The target was a PqqD family protein from Actinomadura: MTTKYSIARYRAEARREPFAVELDSGDTLAILPPKSASVLELDPSLSTAEVLKRLAGDSYQALVDAVGDEDASVLVAVMKDMQKHFGLGG

The starting binder was a 120-residue nanobody (VHH): QVQLQESGGGLVQAGGSLRLSCAASGSISSIMVMGWYRQAPGKQRELLASILIFGTTKYADSVKDRFTISRDNAKNTVYLQINSLKPEDTAVYYCNSRNLTNGGSDYDYWGQGTQVTVSS

Predicted starting complex, target first:
Amino acid sequence: MTTKYSIARYRAEARREPFAVELDSGDTLAILPPKSASVLELDPSLSTAEVLKRLAGDSYQALVDAVGDEDASVLVAVMKDMQKHFGLGG
Amino acid sequence: QVQLQESGGGLVQAGGSLRLSCAASGSISSIMVMGWYRQAPGKQRELLASILIFGTTKYADSVKDRFTISRDNAKNTVYLQINSLKPEDTAVYYCNSRNLTNGGSDYDYWGQGTQVTVSS
Repeated sequence: MTTKYSIARYRAEARREPFAVELDSGDTLAILPPKSASVLELDPSLSTAEVLKRLAGDSYQALVDAVGDEDASVLVAVMKDMQKHFGLGG
Repeated sequence: QVQLQESGGGLVQAGGSLRLSCAASGSISSIMVMGWYRQAPGKQRELLASILIFGTTKYADSVKDRFTISRDNAKNTVYLQINSLKPEDTAVYYCNSRNLTNGGSDYDYWGQGTQVTVSS
């Protein structure tokens, strides 16, 4: 008997909550987990903007708009927390 | 401004190993990438290994079997373990950091370098 493995089962088991950022307006920006293809493209040769686009996906511009006037360390800290939340490494 | 201080270089026999260290200080909260380069006399500086703040690494094909980059975030220090050294690895080894600037672009800082000399 050959065990069958399905993408649907792995998808369900790997489900992760969105990364939620409370904005100054009181609204919440919910950033969906990055797709596998985007994660496979991450490497240190990318610019910071390219890394952020791959992490934030469709929410990229909304996140940049929210923190763009902040000190650069704020965006780096947000990116670190996103990485930990999504379990993307160390 | 970021200050980078390399250490761990020296004279070693072929087949030997060294562990290079690079401690970062100053404006370290905006570092996105740290990496190691080397430059031999008469050659252009070449990227050997780099590590994204998330832990993802990349290696030059010429060294990926022998060199390992790692980091200790608590110490803001990156390491390069260089094994099975050959005379052709003789070079000055430089640490680099790539930082996000407040203008939204990236900026590179460099250490002074540490000499690695591999004798036959």

Residues are numbered sequentially along each chain, without an antibody numbering scheme. All structures and binding effects described here were computed, not measured.

The site comprised a target loop from Leu42 to Ser47, helical surfaces including Thr48, Val51, Leu55 and Ala72 to Gln83, and the chain end at Gly90. The nanobody's CDR1 and CDR3 met the helices around target Thr48 and Val76, while CDR2 reached from target Pro44 to Gly90. Each variant carried binder mutations made in the parent, the best design so far, initially the starting nanobody.

## Variant 1

Ser30Ala, Ile31Phe, Thr56Asn and Arg98Tyr gave a far poorer predicted binder. No reliable complex emerged. The first three positions had only grazed the target, but CDR3 Arg98 had hydrogen-bonded to the backbone of target Pro44. Tyrosine may have been unable to preserve that bond, although no single mutation could be blamed.

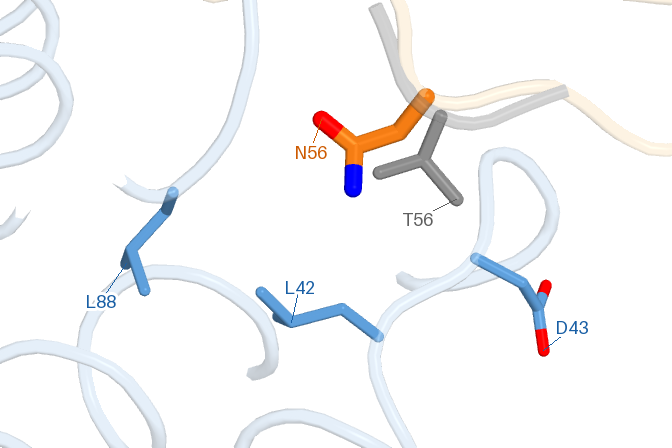
Thr56Asn is overlaid on the parent's pose near target Leu42, Asp43 and Leu88, with the old side chain gray, the new one orange and target residues blue. Only one of the repeated predictions is pictured each time, with dashes for its possible hydrogen bonds; the text follows the consensus of the predictions, so the two can differ.

## Variant 2

With Ser29His, Lys58Leu, Asn102Trp and Asp106Val, predicted affinity decreased sharply. The binder could not be placed with confidence. Ser29 had been peripheral, but Lys58 had formed a salt bridge with target Asp43, Asn102 had hydrogen-bonded to target Asp71 and Ala72, and Asp106 to target Thr48. The hydrophobic replacements probably could not sustain these polar interactions.

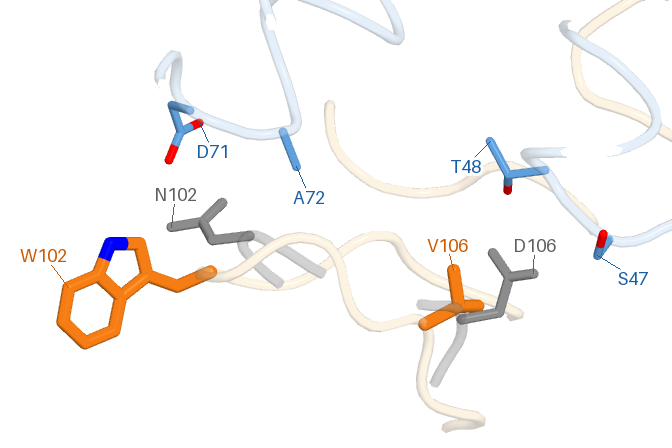
Asn102Trp and Asp106Val are overlaid on the parent's pose beside target Ser47, Thr48, Asp71 and Ala72.

## Variant 3

Ser50Met, Phe54Val, Thr57Tyr and Thr101Trp were together predicted to impair binding severely. The model found no dependable pose. CDR2 Phe54 had rested against target Val51, Leu55, Met79 and Gln83, a largely hydrophobic patch that valine may have been too small to fill. Methionine could also have crowded target Pro44, against which Ser50 had lain.

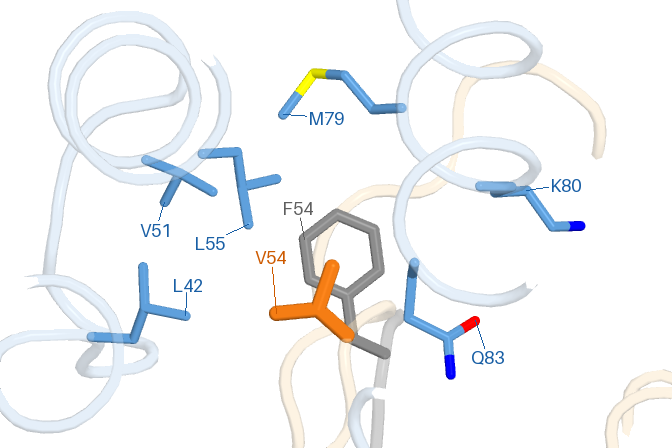
Phe54Val is shown with target Val51, Leu55, Met79 and Gln83.

## Variant 4

Asn102Ser alone was predicted to bind worse. The CDR3 asparagine had hydrogen-bonded to target Asp71 and the Ala72 backbone, whereas serine merely brushed Ala72. Polarity alone appeared insufficient, probably because the shorter side chain could not reach these partners.

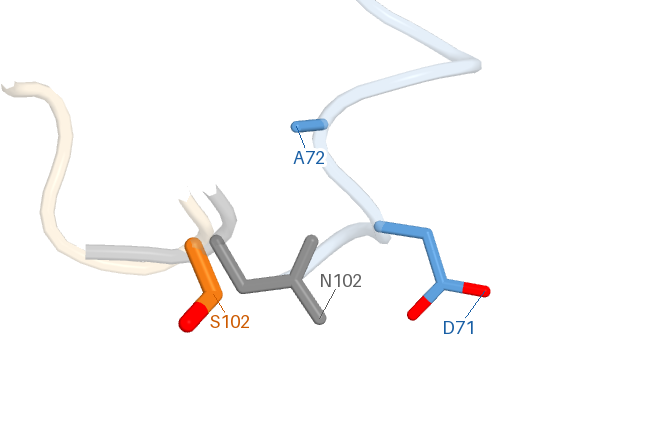
Asn102Ser is shown with target Asp71 and Ala72.

## Variant 5

Thr57Ser left predicted affinity essentially unchanged. Both residues at this CDR2 position only skimmed target Pro44, so threonine's methyl group apparently contributed little. The parent was retained.

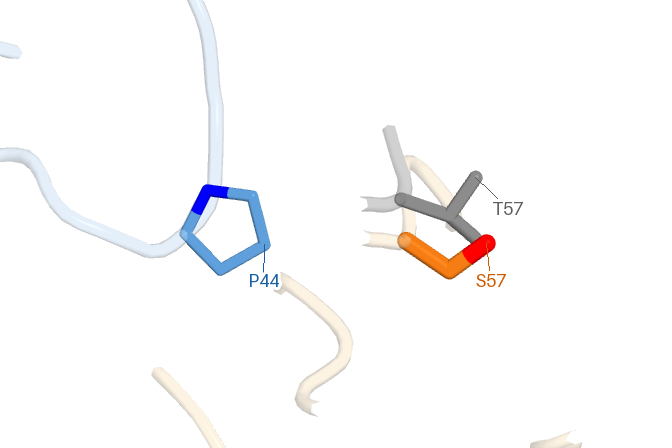
Thr57Ser is shown beside target Pro44.

## Variant 6

The CDR3 pair Thr101Ala and Asp106Tyr was far inferior by the score. Its position on the target was unresolved. Thr101 had made only glancing contact with target Ala72, whereas Asp106 had hydrogen-bonded to both the side chain and backbone of target Thr48. Exchanging that compact carboxylate for a bulky ring was the likelier cause.

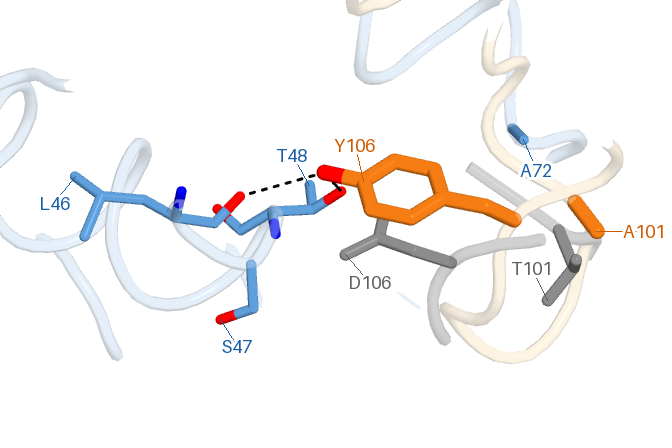
Asp106Tyr and Thr101Ala are shown with target Ser47, Thr48 and Ala72.

## Variant 7

Met32Ile, Phe54Trp, Thr56Gly and Thr101Gly made a much poorer predicted binder. No credible pose was obtained. CDR1 Met32 had lain against target Thr48, Val76 and Met79, where branched isoleucine might fit less well. The glycines could also have loosened their loops, and the effect of tryptophan on the target's Leu55 patch could not be separated.

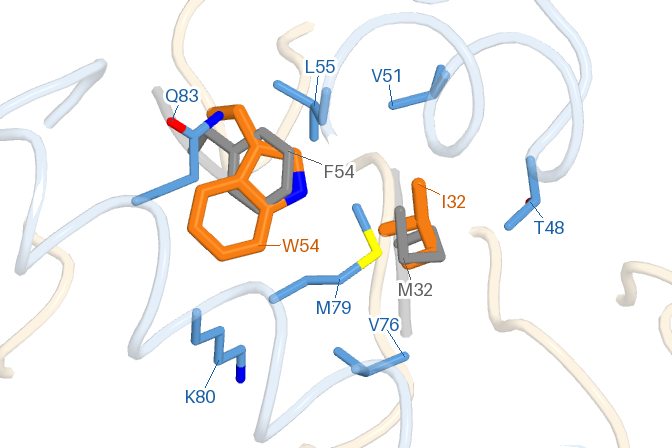
Phe54Trp and Met32Ile are shown with target Thr48, Leu55, Val76 and Met79.

## Variant 8

Ser29Lys, Thr57Leu, Arg98Lys and Leu100Ile were predicted to bind about as well as the parent. Positions 29 and 57 stayed peripheral. Lys98 kept the hydrogen bond to the target Pro44 backbone and added one to that of Leu46, while binder Phe54 gained contact with target Lys80. Ile100, however, lost leucine's contacts with target Leu75 and Val76. Gains and losses may have cancelled, and the parent was kept.

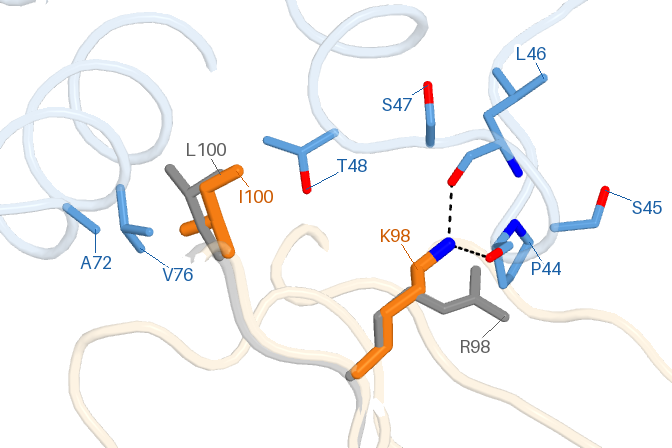
Leu100Ile and Arg98Lys are shown with target Pro44, Leu46, Thr48, Ala72 and Val76.

## Variant 9

Predicted affinity increased with Ile51Val and Phe54Trp in CDR2. Binder position 51 remained marginal to target Pro44. Trp54 kept the contacts with target Val51, Leu55, Met79 and Gln83 and the backbone hydrogen bond to Gly90, while binder Leu52 newly met target Asp43. The larger ring may have covered the hydrophobic patch more fully, though neither mutation was tested alone. This variant became the parent.

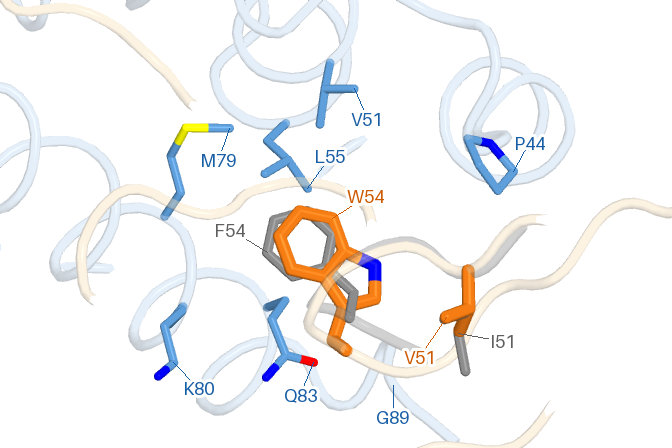
Phe54Trp and Ile51Val are shown with target Pro44, Val51, Leu55, Met79 and Gln83.

## Variant 10

Ser50Trp with Lys58Glu was predicted to bind far worse. The pair yielded no trustworthy complex. Glutamate put a negative charge where lysine had paired with target Asp43, probably turning attraction into repulsion. Tryptophan may also have been too large for serine's place against target Pro44.

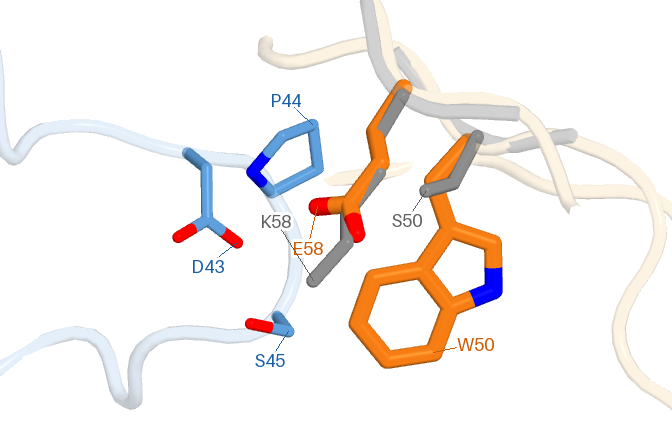
Lys58Glu and Ser50Trp are shown with target Asp43, Pro44 and Ser45.

## Variant 11

Ser30Ala, Val51Leu, Leu52Pro and Asp106Pro were predicted to impair binding greatly. The binding mode was uncertain. Binder positions 30 and 51 had been marginal, but Leu52 had contacted target Asp43 and Pro44, and Asp106 had bonded to target Thr48. Proline lacks both leucine's reach and aspartate's carboxylate, and it may also have distorted the backbone.

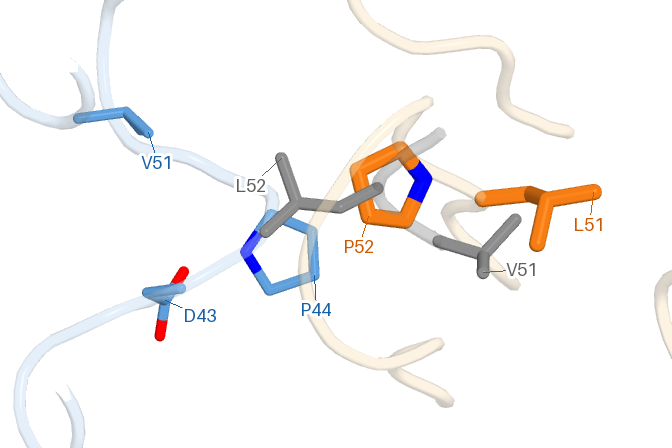
Leu52Pro and Val51Leu are shown with target Asp43, Pro44 and Val51.

## Variant 12

Leu100Ile by itself was inferior by the score. As in variant 8, this CDR3 residue kept contact with target Thr48 and Ala72 but lost Leu75 and Val76. Isoleucine branches closer to the backbone and apparently could not extend as far between the helices. The other mutations in variant 8 may have masked this cost.

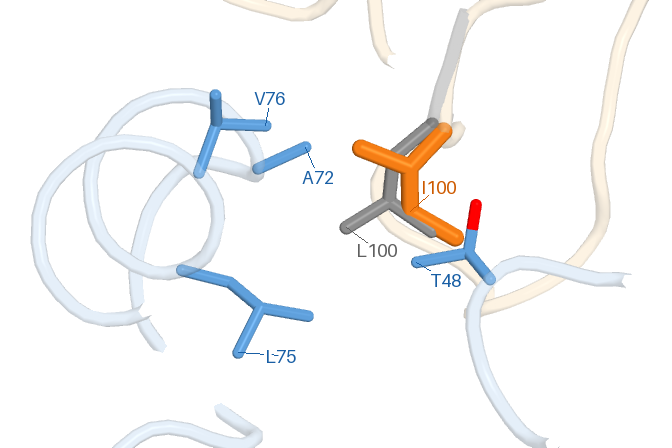
Leu100Ile is shown with target Thr48, Ala72, Leu75 and Val76.

## Variant 13

Asp106Arg alone caused a large decrease in predicted affinity. No convincing pose remained. Aspartate can accept hydrogen bonds from the backbone amide and hydroxyl of target Thr48, whereas arginine is a long, positively charged donor. The result suggested that losing Asp106 had also contributed in variants 2, 6 and 11.

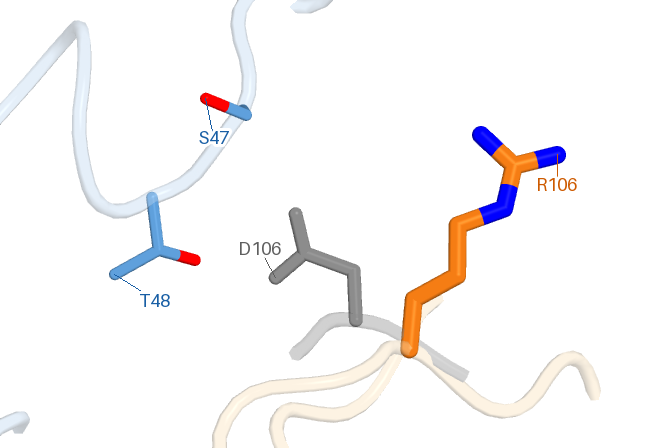
Asp106Arg is shown with target Ser47 and Thr48.

## Variant 14

Thr56Ile produced a better predicted binder. The CDR2 threonine had only grazed target Leu42, Asp43 and Pro44, whereas isoleucine settled against Leu42. This hydrophobic contact apparently outweighed the loss of contact between binder Ser50 and target Pro44. The mutation was carried forward.

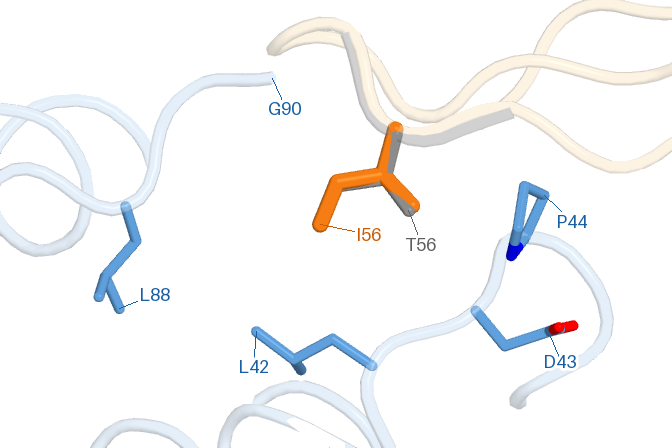
Thr56Ile is shown with target Leu42, Asp43, Pro44 and Leu88.

## Variant 15

Ser30Thr, Trp54Ile, Thr57Trp and Asn99Val were predicted to improve binding. Thr30 sat against target Ala72 and Ser73, which serine had only brushed. Ile54 kept target Leu55 and Gln83, gave up Val51 and Met79, and gained Leu42. Trp57 remained peripheral, and position 99 still made no steady contact.

Binder Gly55 took over the backbone hydrogen bond to target Gly90, binder Leu52 reached target Val51, and binder Ser50 regained target Pro44. CDR2 thus seemed to have resettled, although no one mutation could be credited. All four passed into the new parent.

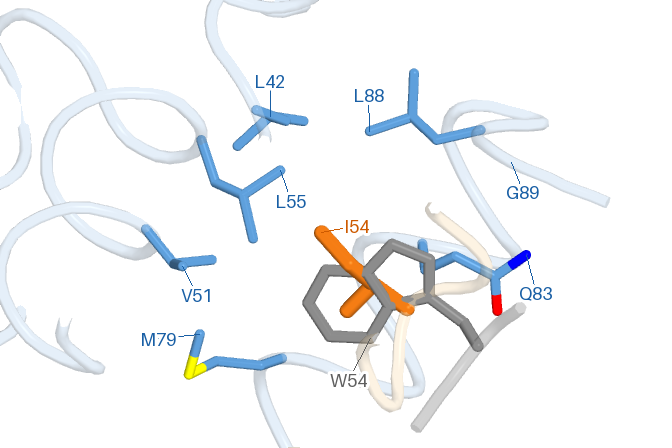
Trp54Ile is shown with target Leu42, Val51, Leu55, Met79 and Gln83.

## Variant 16

Ser29Asn, Ser50Arg, Lys58Arg and Leu100Ile gave a poorer predicted binder. Position 29 stayed marginal, Arg58 preserved the salt bridge to target Asp43, and Arg50 and Asp106 gained contacts with target Ser45 and Ser47, respectively. However, Ile100 again missed target Leu75 and Val76, and binder Met32 also lost target Val76. Poorer coverage of this helix was a plausible cause.

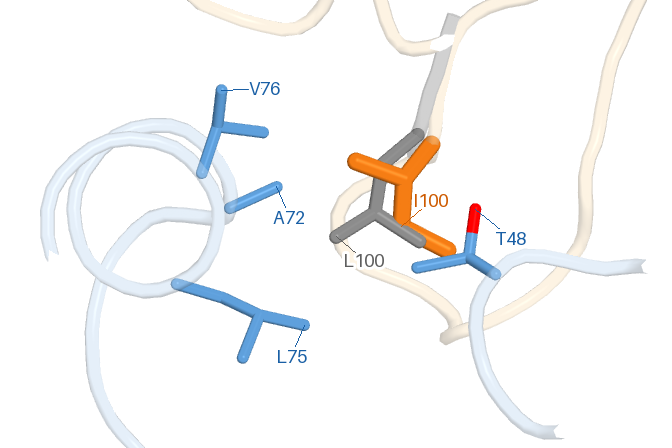
Leu100Ile is shown with target Thr48, Ala72, Leu75 and Val76.

## The resulting design

Variant 15 was the best overall, a far better predicted binder than the start, with a confidently modelled interface. It carried Ser30Thr, Ile51Val, Phe54Ile, Thr56Ile, Thr57Trp and Asn99Val.

Its sequence was: QVQLQESGGGLVQAGGSLRLSCAASGSISTIMVMGWYRQAPGKQRELLASVLIIGIWKYADSVKDRFTISRDNAKNTVYLQINSLKPEDTAVYYCNSRVLTNGGSDYDYWGQGTQVTVSS

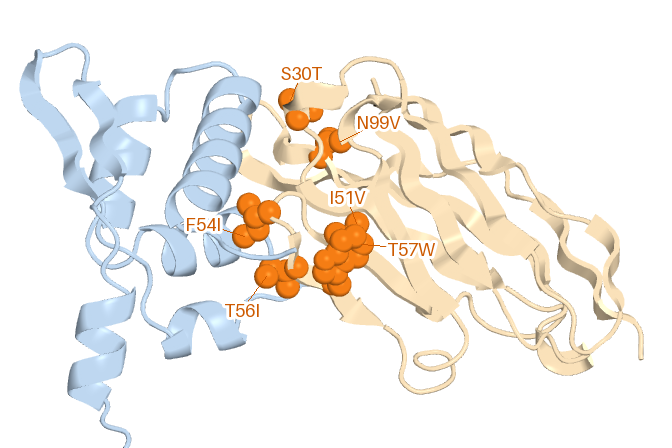
The whole final complex is shown with the target pale blue, the binder pale orange and side chains that differ from the start as orange spheres.

The predictions favored keeping the binder's polar anchors: Asp106 for target Thr48, and Asn102 for target Asp71 and Ala72. The better designs also retained a positive side chain at 58 for target Asp43 and a long donor at 98 for the target Pro44 backbone, though these positions were never tested alone.

Around these anchors, the predictions favored well-fitted hydrophobic side chains: Leu100 and Met32 against the target helix bearing Val76, Leu52 beside target Pro44, and Ile56 against target Leu42. Binder position 54 accommodated phenylalanine, tryptophan or isoleucine near target Leu55, while 57 tolerated varied residues. The clearest changes to avoid were arginine at 106, serine at 102 and isoleucine at 100. Other replacements of Asp106, a negative charge at 58 and proline at 52 were also suspect, but only on the evidence of combined mutations.